# A minibinder against the helix and strand of HypA

The target is the hydrogenase maturation factor HypA from Streptomycetaceae: MHELSIALSVVEAVEEFAAGYPGERVEEVRLRVGALAGVEAEALDFSFAVVCEGTALAGARLAIEHVPAVVRCRPCEREFAVRPPLDLRCPACGGGSVECASGRELEIAAVVLGTAEGADEREVAGDVPSP

The starting design is a minibinder of 67 residues: QERFLRYEREKIYRDKNGNIVGIITMKVKGAKRKNGRLFVTYDSIFDIDFDKPIVYVEIYVRRYTIQ

Predicted structure:
């Protein structure tokens, strides 16, 4: 899986969106990541931090919402939740012939923007930080 | 009043033959100001296989200000 490429794509998309909110900065990006998406959360978190450096997202945090996987047993034709860490055995028949019903999500769920608190409350290059 | 942007973005990844090998979409679903912070929610899809060769990238963006 390509955690760095994912992080690059996320930061690119969020930075372009955030350009429409001058005077605000991205504080947090929330991703939904399915258990079957093939994404290592720690690697994605690290990659996100690295990619954010030198962008408008510098200092932003990544919040990962884990989405549990649901699969369908082909012989039994019934869905079951995949047990951690990734137990695909059907609880009814013990078989492993399954289809993915959900759990491959990789989505930007939310972005949180706030006033640039690290910026001085007084003027910076013509800004007037006043409520 | 806080302004809420209608924002839709589609990025299409193609191989050397022009076949689509990935699509990333992002569409603003809503926005809400809470405790001085703006929370923006999205409908988004990251449907891309980075193991496939990518030669062309196309980006389409629509952006509107909503009162």
């Amino acid at each position: 899986m390509h955690e760095l490429s994912i992080a690059l794509s996320v930061v690119e998309a969020v930075e372009e969106f955030a350009a429409g909110y001058p005077g605000e900065r991205v504080e947090e990006v929330r991703l939904r990541v399915g258990a079957l998406a093939g994404v290592e959360a720690e690697a994605l978190d690290f990659s996100f931090a690295v990619v954010c450096e030198g962008t408008a997202l510098a200092g932003a945090r990544l919040a990962i919402e884990h989405v549990p996987a649901v699969v369908r047993c082909r012989p039994c034709e019934r869905e079951f939740a995949v047990r951690p860490p990734l137990d695909l055995r059907c609880p009814a028949c013990g078989g492993g012939s399954v289809e993915c019903a959900s759990g491959r999500e990789l989505e930007i769920a939310a972005v949180v923007l706030g006033t640039a608190e690290g910026a001085d409350e007084r003027e910076v290059a013509g800004d007037v930080p006043s409520p | 009043q806080e302004r809420f942007l209608r924002y839709e973005r589609e990025k299409i990844y193609r191989d050397k033959n022009g076949n689509i090998v990935g699509i990333i979409t992002m569409k603003v679903k809503g926005a809400k100001r809470k405790n001085g912070r703006l929370f923006v929610t999205y409908d988004s899809i990251f449907d891309i296989d980075f193991d496939k060769p990518i030669v062309y990238v196309e980006i389409y963006v629509r952006r509107y200000t909503i009162q």

The site combines a target helix, running from about S5 to G20, with a target strand from L106 to G114. The helix presents the acidic E12 and E16 beside the nonpolar A13 and F17, with Y21 just beyond its end. The binder lays its first strand along this helix and pairs its third with the target strand through backbone hydrogen bonds.

All structures and effects here are computed rather than measured, with each effect resting on a structure prediction model's score for the interface. Each step alters the best design so far, called the reference, and is compared with it.

## The paired strand and its flanks

Step 1 combines R37E in the binder's third strand with V61L and R63P in its fourth, and is predicted to weaken binding greatly. In the reference, binder R37 lies against target V112 and forms a salt bridge with E27. Binder V61 only grazes target E16, while R63 hydrogen bonds to that residue's backbone. The variant cannot be placed reliably. Charge repulsion at position 37 and a proline in a strand are both plausible causes, but neither is isolated. The changes are dropped.

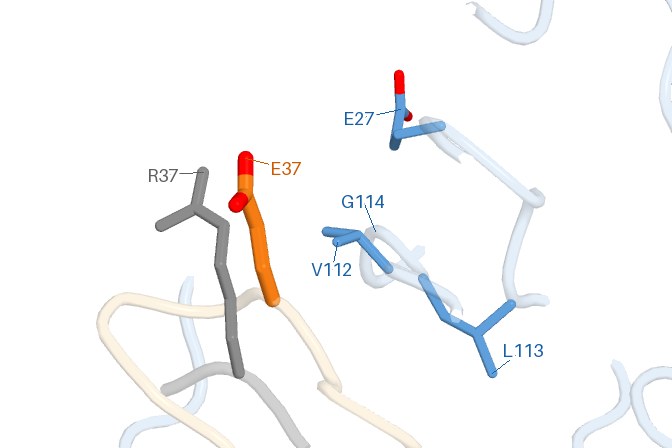
R37E is shown near target E27 and V112, with the old side chain gray, the new one orange and target residues blue. These views use one predicted model apiece and draw its polar contacts as dashes; some don't hold up in repeat predictions, and the text doesn't count them.

Step 2 makes the loop change G36P along with the strand changes Y42N and R63N. The result is far inferior by the score and is set aside. Binder Y42 normally contacts target F17, I108, A110 and V111 and pairs its backbone with A109. Binder G36 skims target G114 and T115, and binder R63 supplies the bond to E16. No dependable pose emerges. Losing the central ring could be costly, though its share cannot be separated from the others.

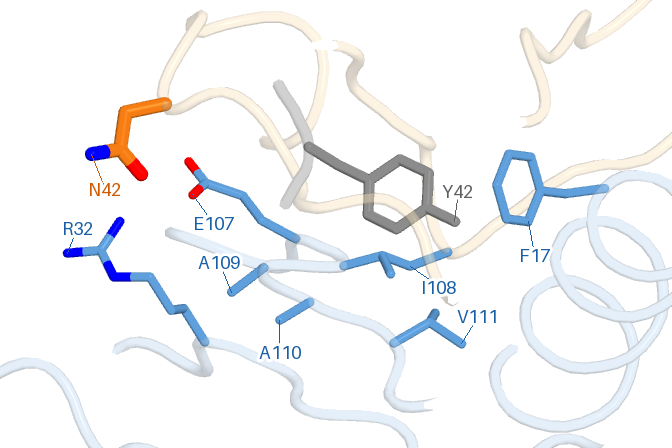
Y42N, laid onto the earlier design's pose, is shown with target F17 and the strand from E107 to V111.

## The acidic face of the helix

With R9L, in step 3, the modelled interaction gets much weaker. From the binder's first strand, R9 reaches across target A13 to form salt bridges with E12 and E16. Leucine is shorter and uncharged, and leaves the binder's position uncertain. It may be unable to span this patch, and arginine stays.

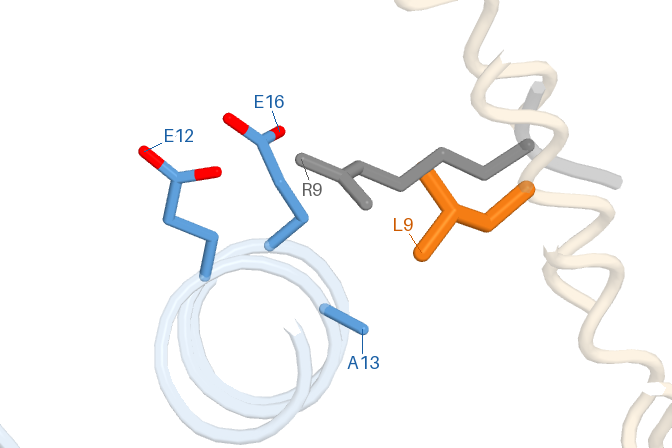
R9L is shown beside target E12, A13 and E16.

Step 4 tries R9T, which is predicted to destabilize the complex severely. Threonine is polar and generally suits strands, yet the arrangement held with arginine's salt bridges gives way to no reliable pose. Suiting the strand apparently cannot make up for lost reach toward the target glutamates. The starting design remains the reference.

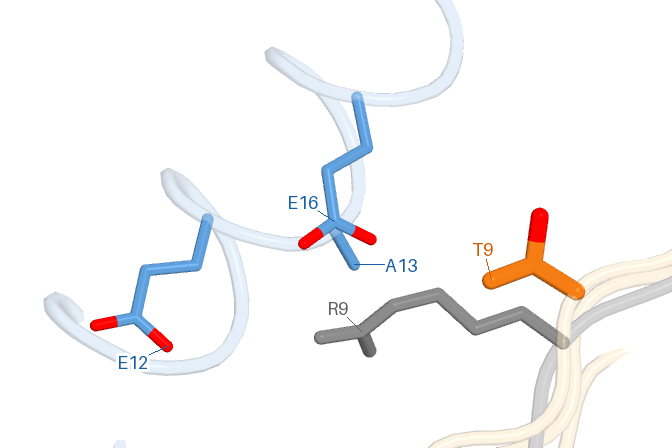
R9T appears with target E12, A13 and E16.

## The end of the paired strand and the adjoining loop

Step 5 introduces F46I in the binder's third strand and is predicted to strengthen binding. Phenylalanine touches both the target helix, at S9 and V10, and the target strand, at L106 and I108. Isoleucine gives up the helix but keeps the strand contacts, including the backbone bond to L106.

Nearby, binder Y13 gains a hydrogen bond to target S9, binder I24 settles against the same serine, and binder S44 meets target E107. The bond from binder D51 to target H2 is lost. The smaller, β-branched residue may favor the strand conformation while letting its neighbors approach. F46I is carried forward.

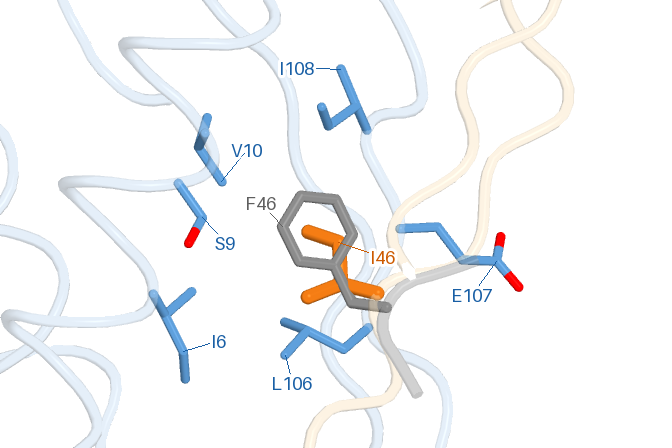
F46I is shown among target S9, V10, L106 and I108.

In step 6, the loop change F50Y leaves the modelled interaction about the same. Either ring rests against target H2, S5 and I6. The added hydroxyl finds no hydrogen bond, and binder I24 loses contact with target S9 at no evident cost. The reference keeps phenylalanine.

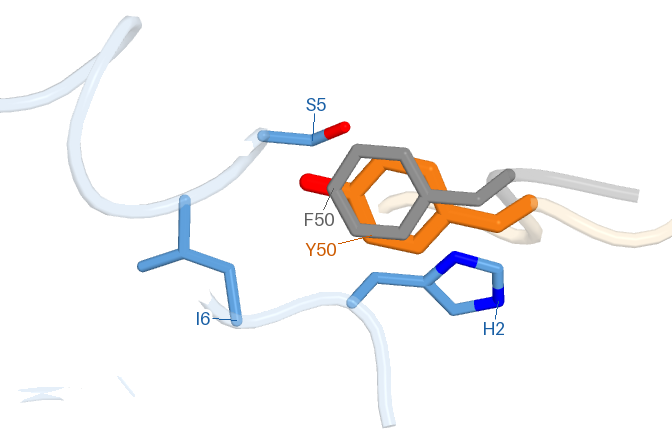
F50Y is drawn next to target H2, S5 and I6.

S44L, in step 7, is expected to reduce affinity sharply. Binder S44 sits in the paired strand against target E107 and I108, and hydrogen bonds to the backbone of I108. A leucine side chain offers no hydrogen bond and needs more room. Either difference might explain the result, although the variant yields no trustworthy pose to inspect. Serine is retained.

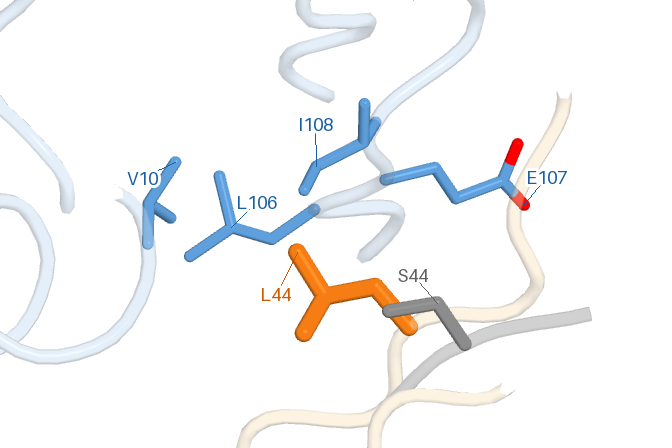
S44L is shown with target V10, L106, E107 and I108.

## Along the helix toward Y21

Step 8 places histidine in the binder's first strand, R9H, and is far inferior by the score. In this reference, arginine forms a salt bridge with target E12 and touches A13. Histidine keeps only the A13 contact, and binder M26 also loses target V14 and F17. This short, mostly neutral ring seems to cover too little of the helix face, and it is not adopted.

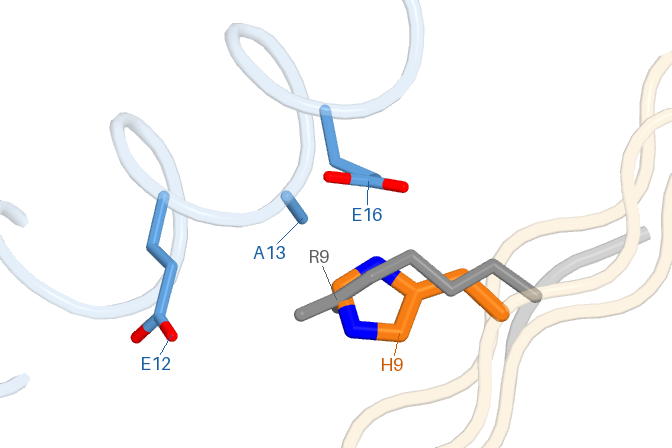
R9H is drawn against target E12, A13 and E16.

Step 9, L38Q, is predicted to weaken binding greatly. Binder L38, in the third strand, nestles against target Y21 and L113 while pairing its backbone with L113. Glutamine could in principle make the same backbone bond, but the complex no longer takes a well-defined form. A polar amide is probably a poor match for these hydrophobic neighbors, so leucine stays.

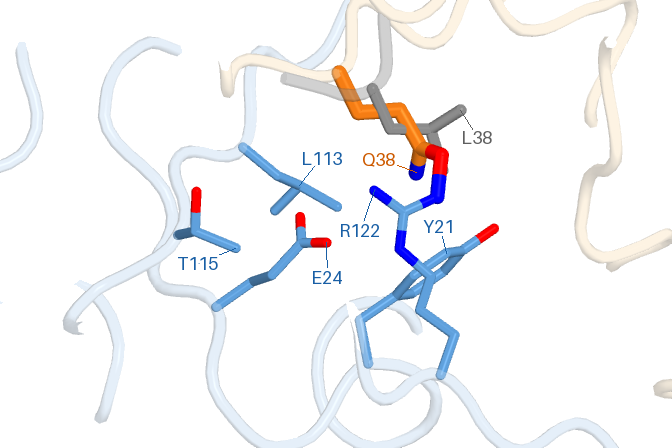
L38Q is shown near target Y21, E24 and L113.

In step 10, Y7F is predicted to stabilize the complex. Binder Y7, in the first strand, lies against target E16 and F17 and hydrogen bonds to E16. Phenylalanine keeps the packing without the bond. Elsewhere, binder Y42 loses target I108, and binder E2 comes near the like-charged target E24. These contacts do not explain the gain, though the hydroxyl may cost more to remove from water than its bond repays. Y7F joins F46I in the reference.

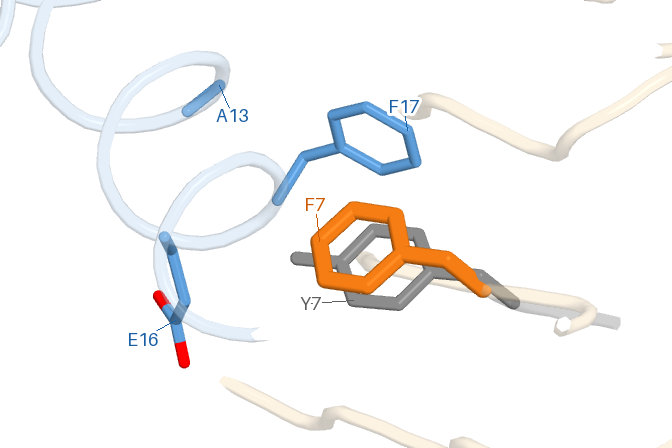
Y7F appears beside target A13, E16 and F17.

## Across the strand and helix

Step 11 brings together N35Q, V40S and F50Y, and the modelled interaction gets much weaker. Binder V40 contacts target F17 and pairs its backbone with V111. In the binder's loops, N35 just brushes target D120, and F50 lies against target H2, S5 and I6. The variant has no convincing placement and is discarded. Since F50Y alone was neutral earlier, a polar serine beside F17 is a reasonable suspect, but this step cannot establish it.

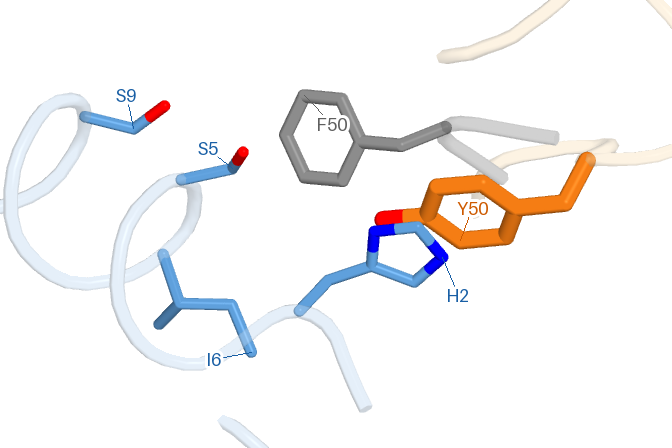
F50Y, laid onto the earlier design's pose, is shown with target H2, S5, I6 and S9.

K34I, R37Y and S44T make up step 12, which is expected to reduce affinity greatly. Binder K34, in the second strand, has no consistent target partner. Tyrosine at binder position 37 cannot reproduce the salt bridge to target E27, and threonine at 44 adds a methyl group where serine meets target E107 and I108. With three changes and an uncertain pose, the cause remains open. None is kept.

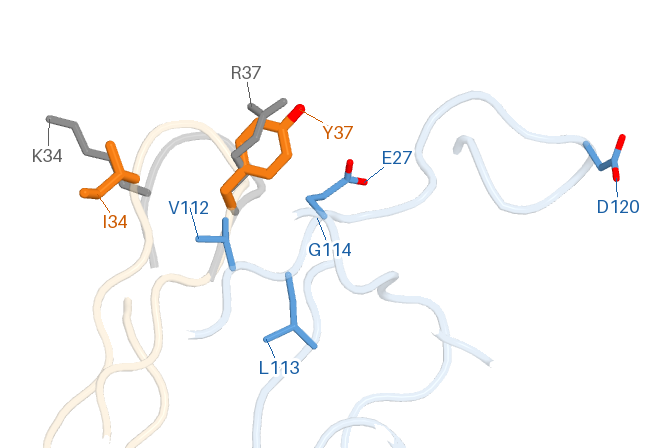
R37Y and K34I are shown with target E27, V112 and D120.

Step 13 tests R9Y, which is about level with the reference by the score. Tyrosine gives up the salt bridges to target E12 and E16 but preserves arginine's packing against A13 and E16. The close approach of binder E2 to target E24 also disappears.

Positive charge is therefore not essential here, at least alongside binder F7. Reach may be what arginine and tyrosine share and what leucine, threonine and histidine lack, although those were tried in earlier references. Arginine remains in place.

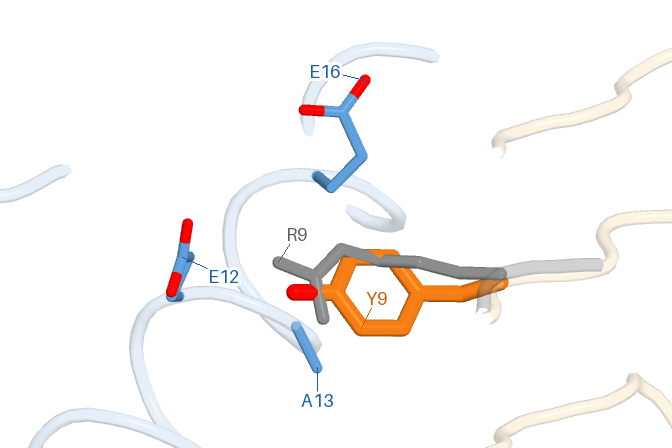
R9Y is shown facing target E12, A13 and E16.

## The rim of the interface

Step 14 combines I45S, F50Y and T65W, and is superior by the score. At binder position 45, in the third strand, either residue only grazes target L106. Binder Y50 keeps target H2 and S5 but loses I6. In the fourth strand, binder T65 has no steady partner, whereas W65 lies against target G20 and Y21.

Target F17 also gains binder L5 and loses M26, and binder R63 no longer bonds to the backbone of target E16. A broad indole covering the end of the helix is a plausible source of the gain, but no variant isolates it. All three changes enter the reference.

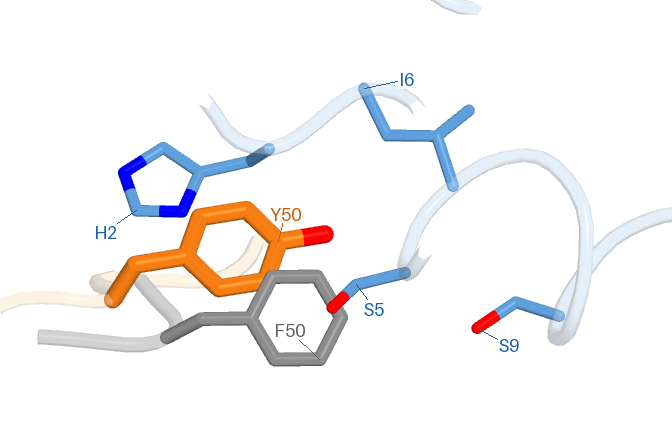
F50Y is drawn with target H2, S5, I6 and S9.

Y50N, in step 15, leaves predicted binding essentially unchanged. The binder's tyrosine rests against target H2 and S5. Asparagine loses S5 but stays against H2 and adds a hydrogen bond to it. This loop position appears able to trade aromatic surface for a polar contact. With no advantage to the exchange, Y50 stays.

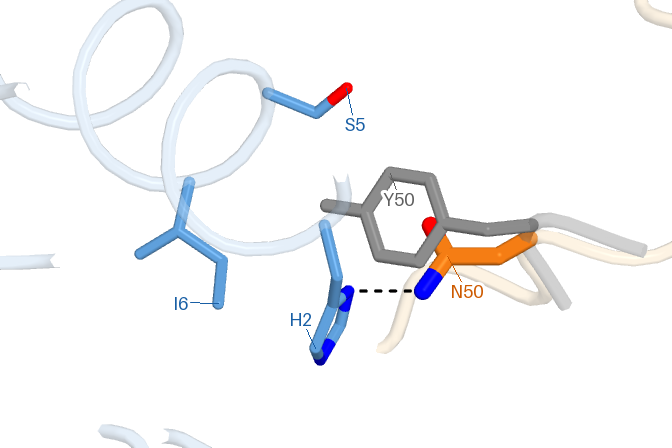
Y50N appears near target H2, S5 and I6.

Step 16 makes K11Y in the binder's first strand and is predicted to destabilize the complex strongly. Lysine forms a salt bridge with target E12, while the tyrosine variant cannot be positioned with confidence. The lost charge, or a rigid ring in place of a flexible chain, may be responsible. The tolerance for tyrosine at position 9 does not extend to this neighbor, and lysine is kept.

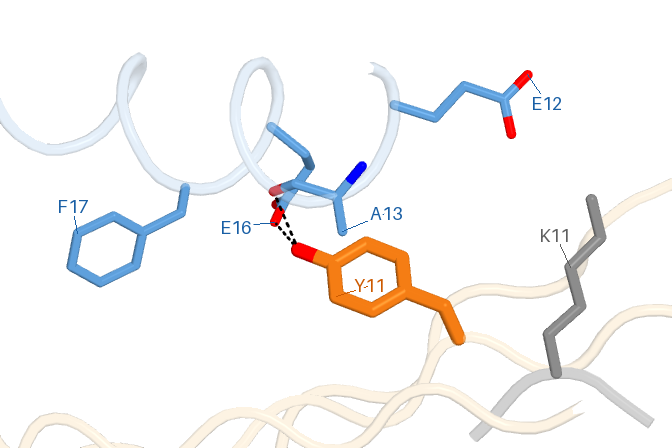
K11Y is shown with target E12, A13, E16 and F17.

With I59P, in step 17, the modelled interaction gets weaker. Binder I59, in the fourth strand, makes only glancing contact with target E12, and proline has no steady contact. Hydrogen bonds appear from binder Y50, D51 and R63 to target S9, H2 and the E16 backbone, respectively, so the contacts do not account for the loss. Proline lacks a backbone NH and may disturb the binder's own sheet. The change is dropped.

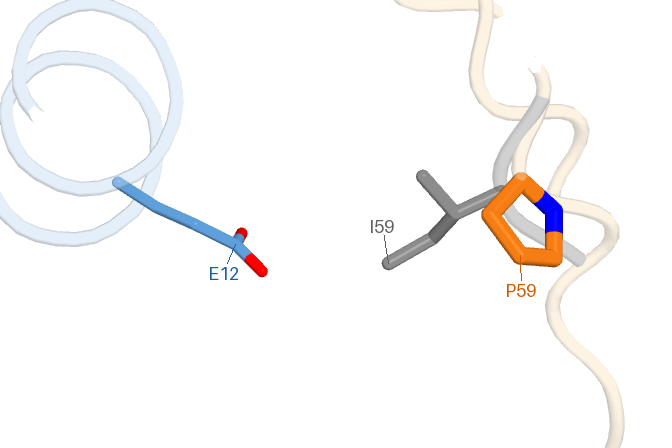
I59P is shown with target E12.

## The whole interface

The best design carries Y7F, I45S, F46I, F50Y and T65W. It is far superior to the start by the score, and its interface is predicted with confidence.

Its sequence is: QERFLRFEREKIYRDKNGNIVGIITMKVKGAKRKNGRLFVTYDSSIDIDYDKPIVYVEIYVRRYWIQ

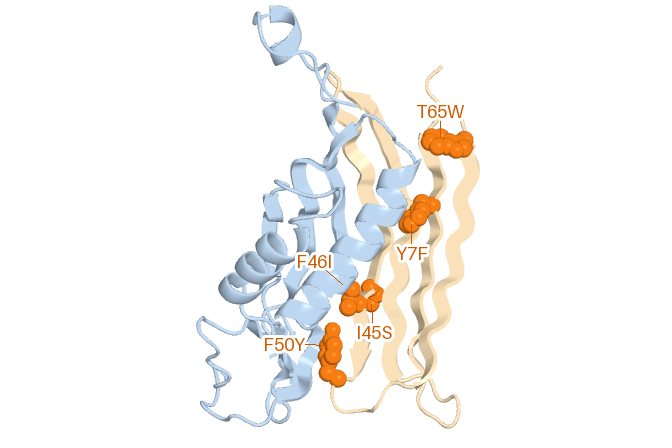
The final complex is shown with the target pale blue, the binder pale orange and the side chains that differ from the start as orange spheres.

The predictions favor a binder strand whose positions 38, 40, 42 and 46 pair with the backbone of target L113, V111, A109 and L106. Along it, they prefer hydrophobic leucine at 38, small polar serine at 44, and isoleucine over phenylalanine at 46. Binder V40 and Y42 cover target F17, and binder R37 pairs with target E27, though these three were changed only in combinations.

Against the helix, the favored binder has phenylalanine at 7, a far-reaching arginine or tyrosine at 9, and lysine at 11 opposite target E12. Tryptophan at 65, over target G20 and Y21, belongs to a favorable combination, while loop position 50 accepts phenylalanine, tyrosine or asparagine. The predictions disfavor shorter side chains at binder position 9, tyrosine at 11, a polar amide at 38, leucine's bulk at 44, and proline within the fourth strand, even at a position that hardly meets the target.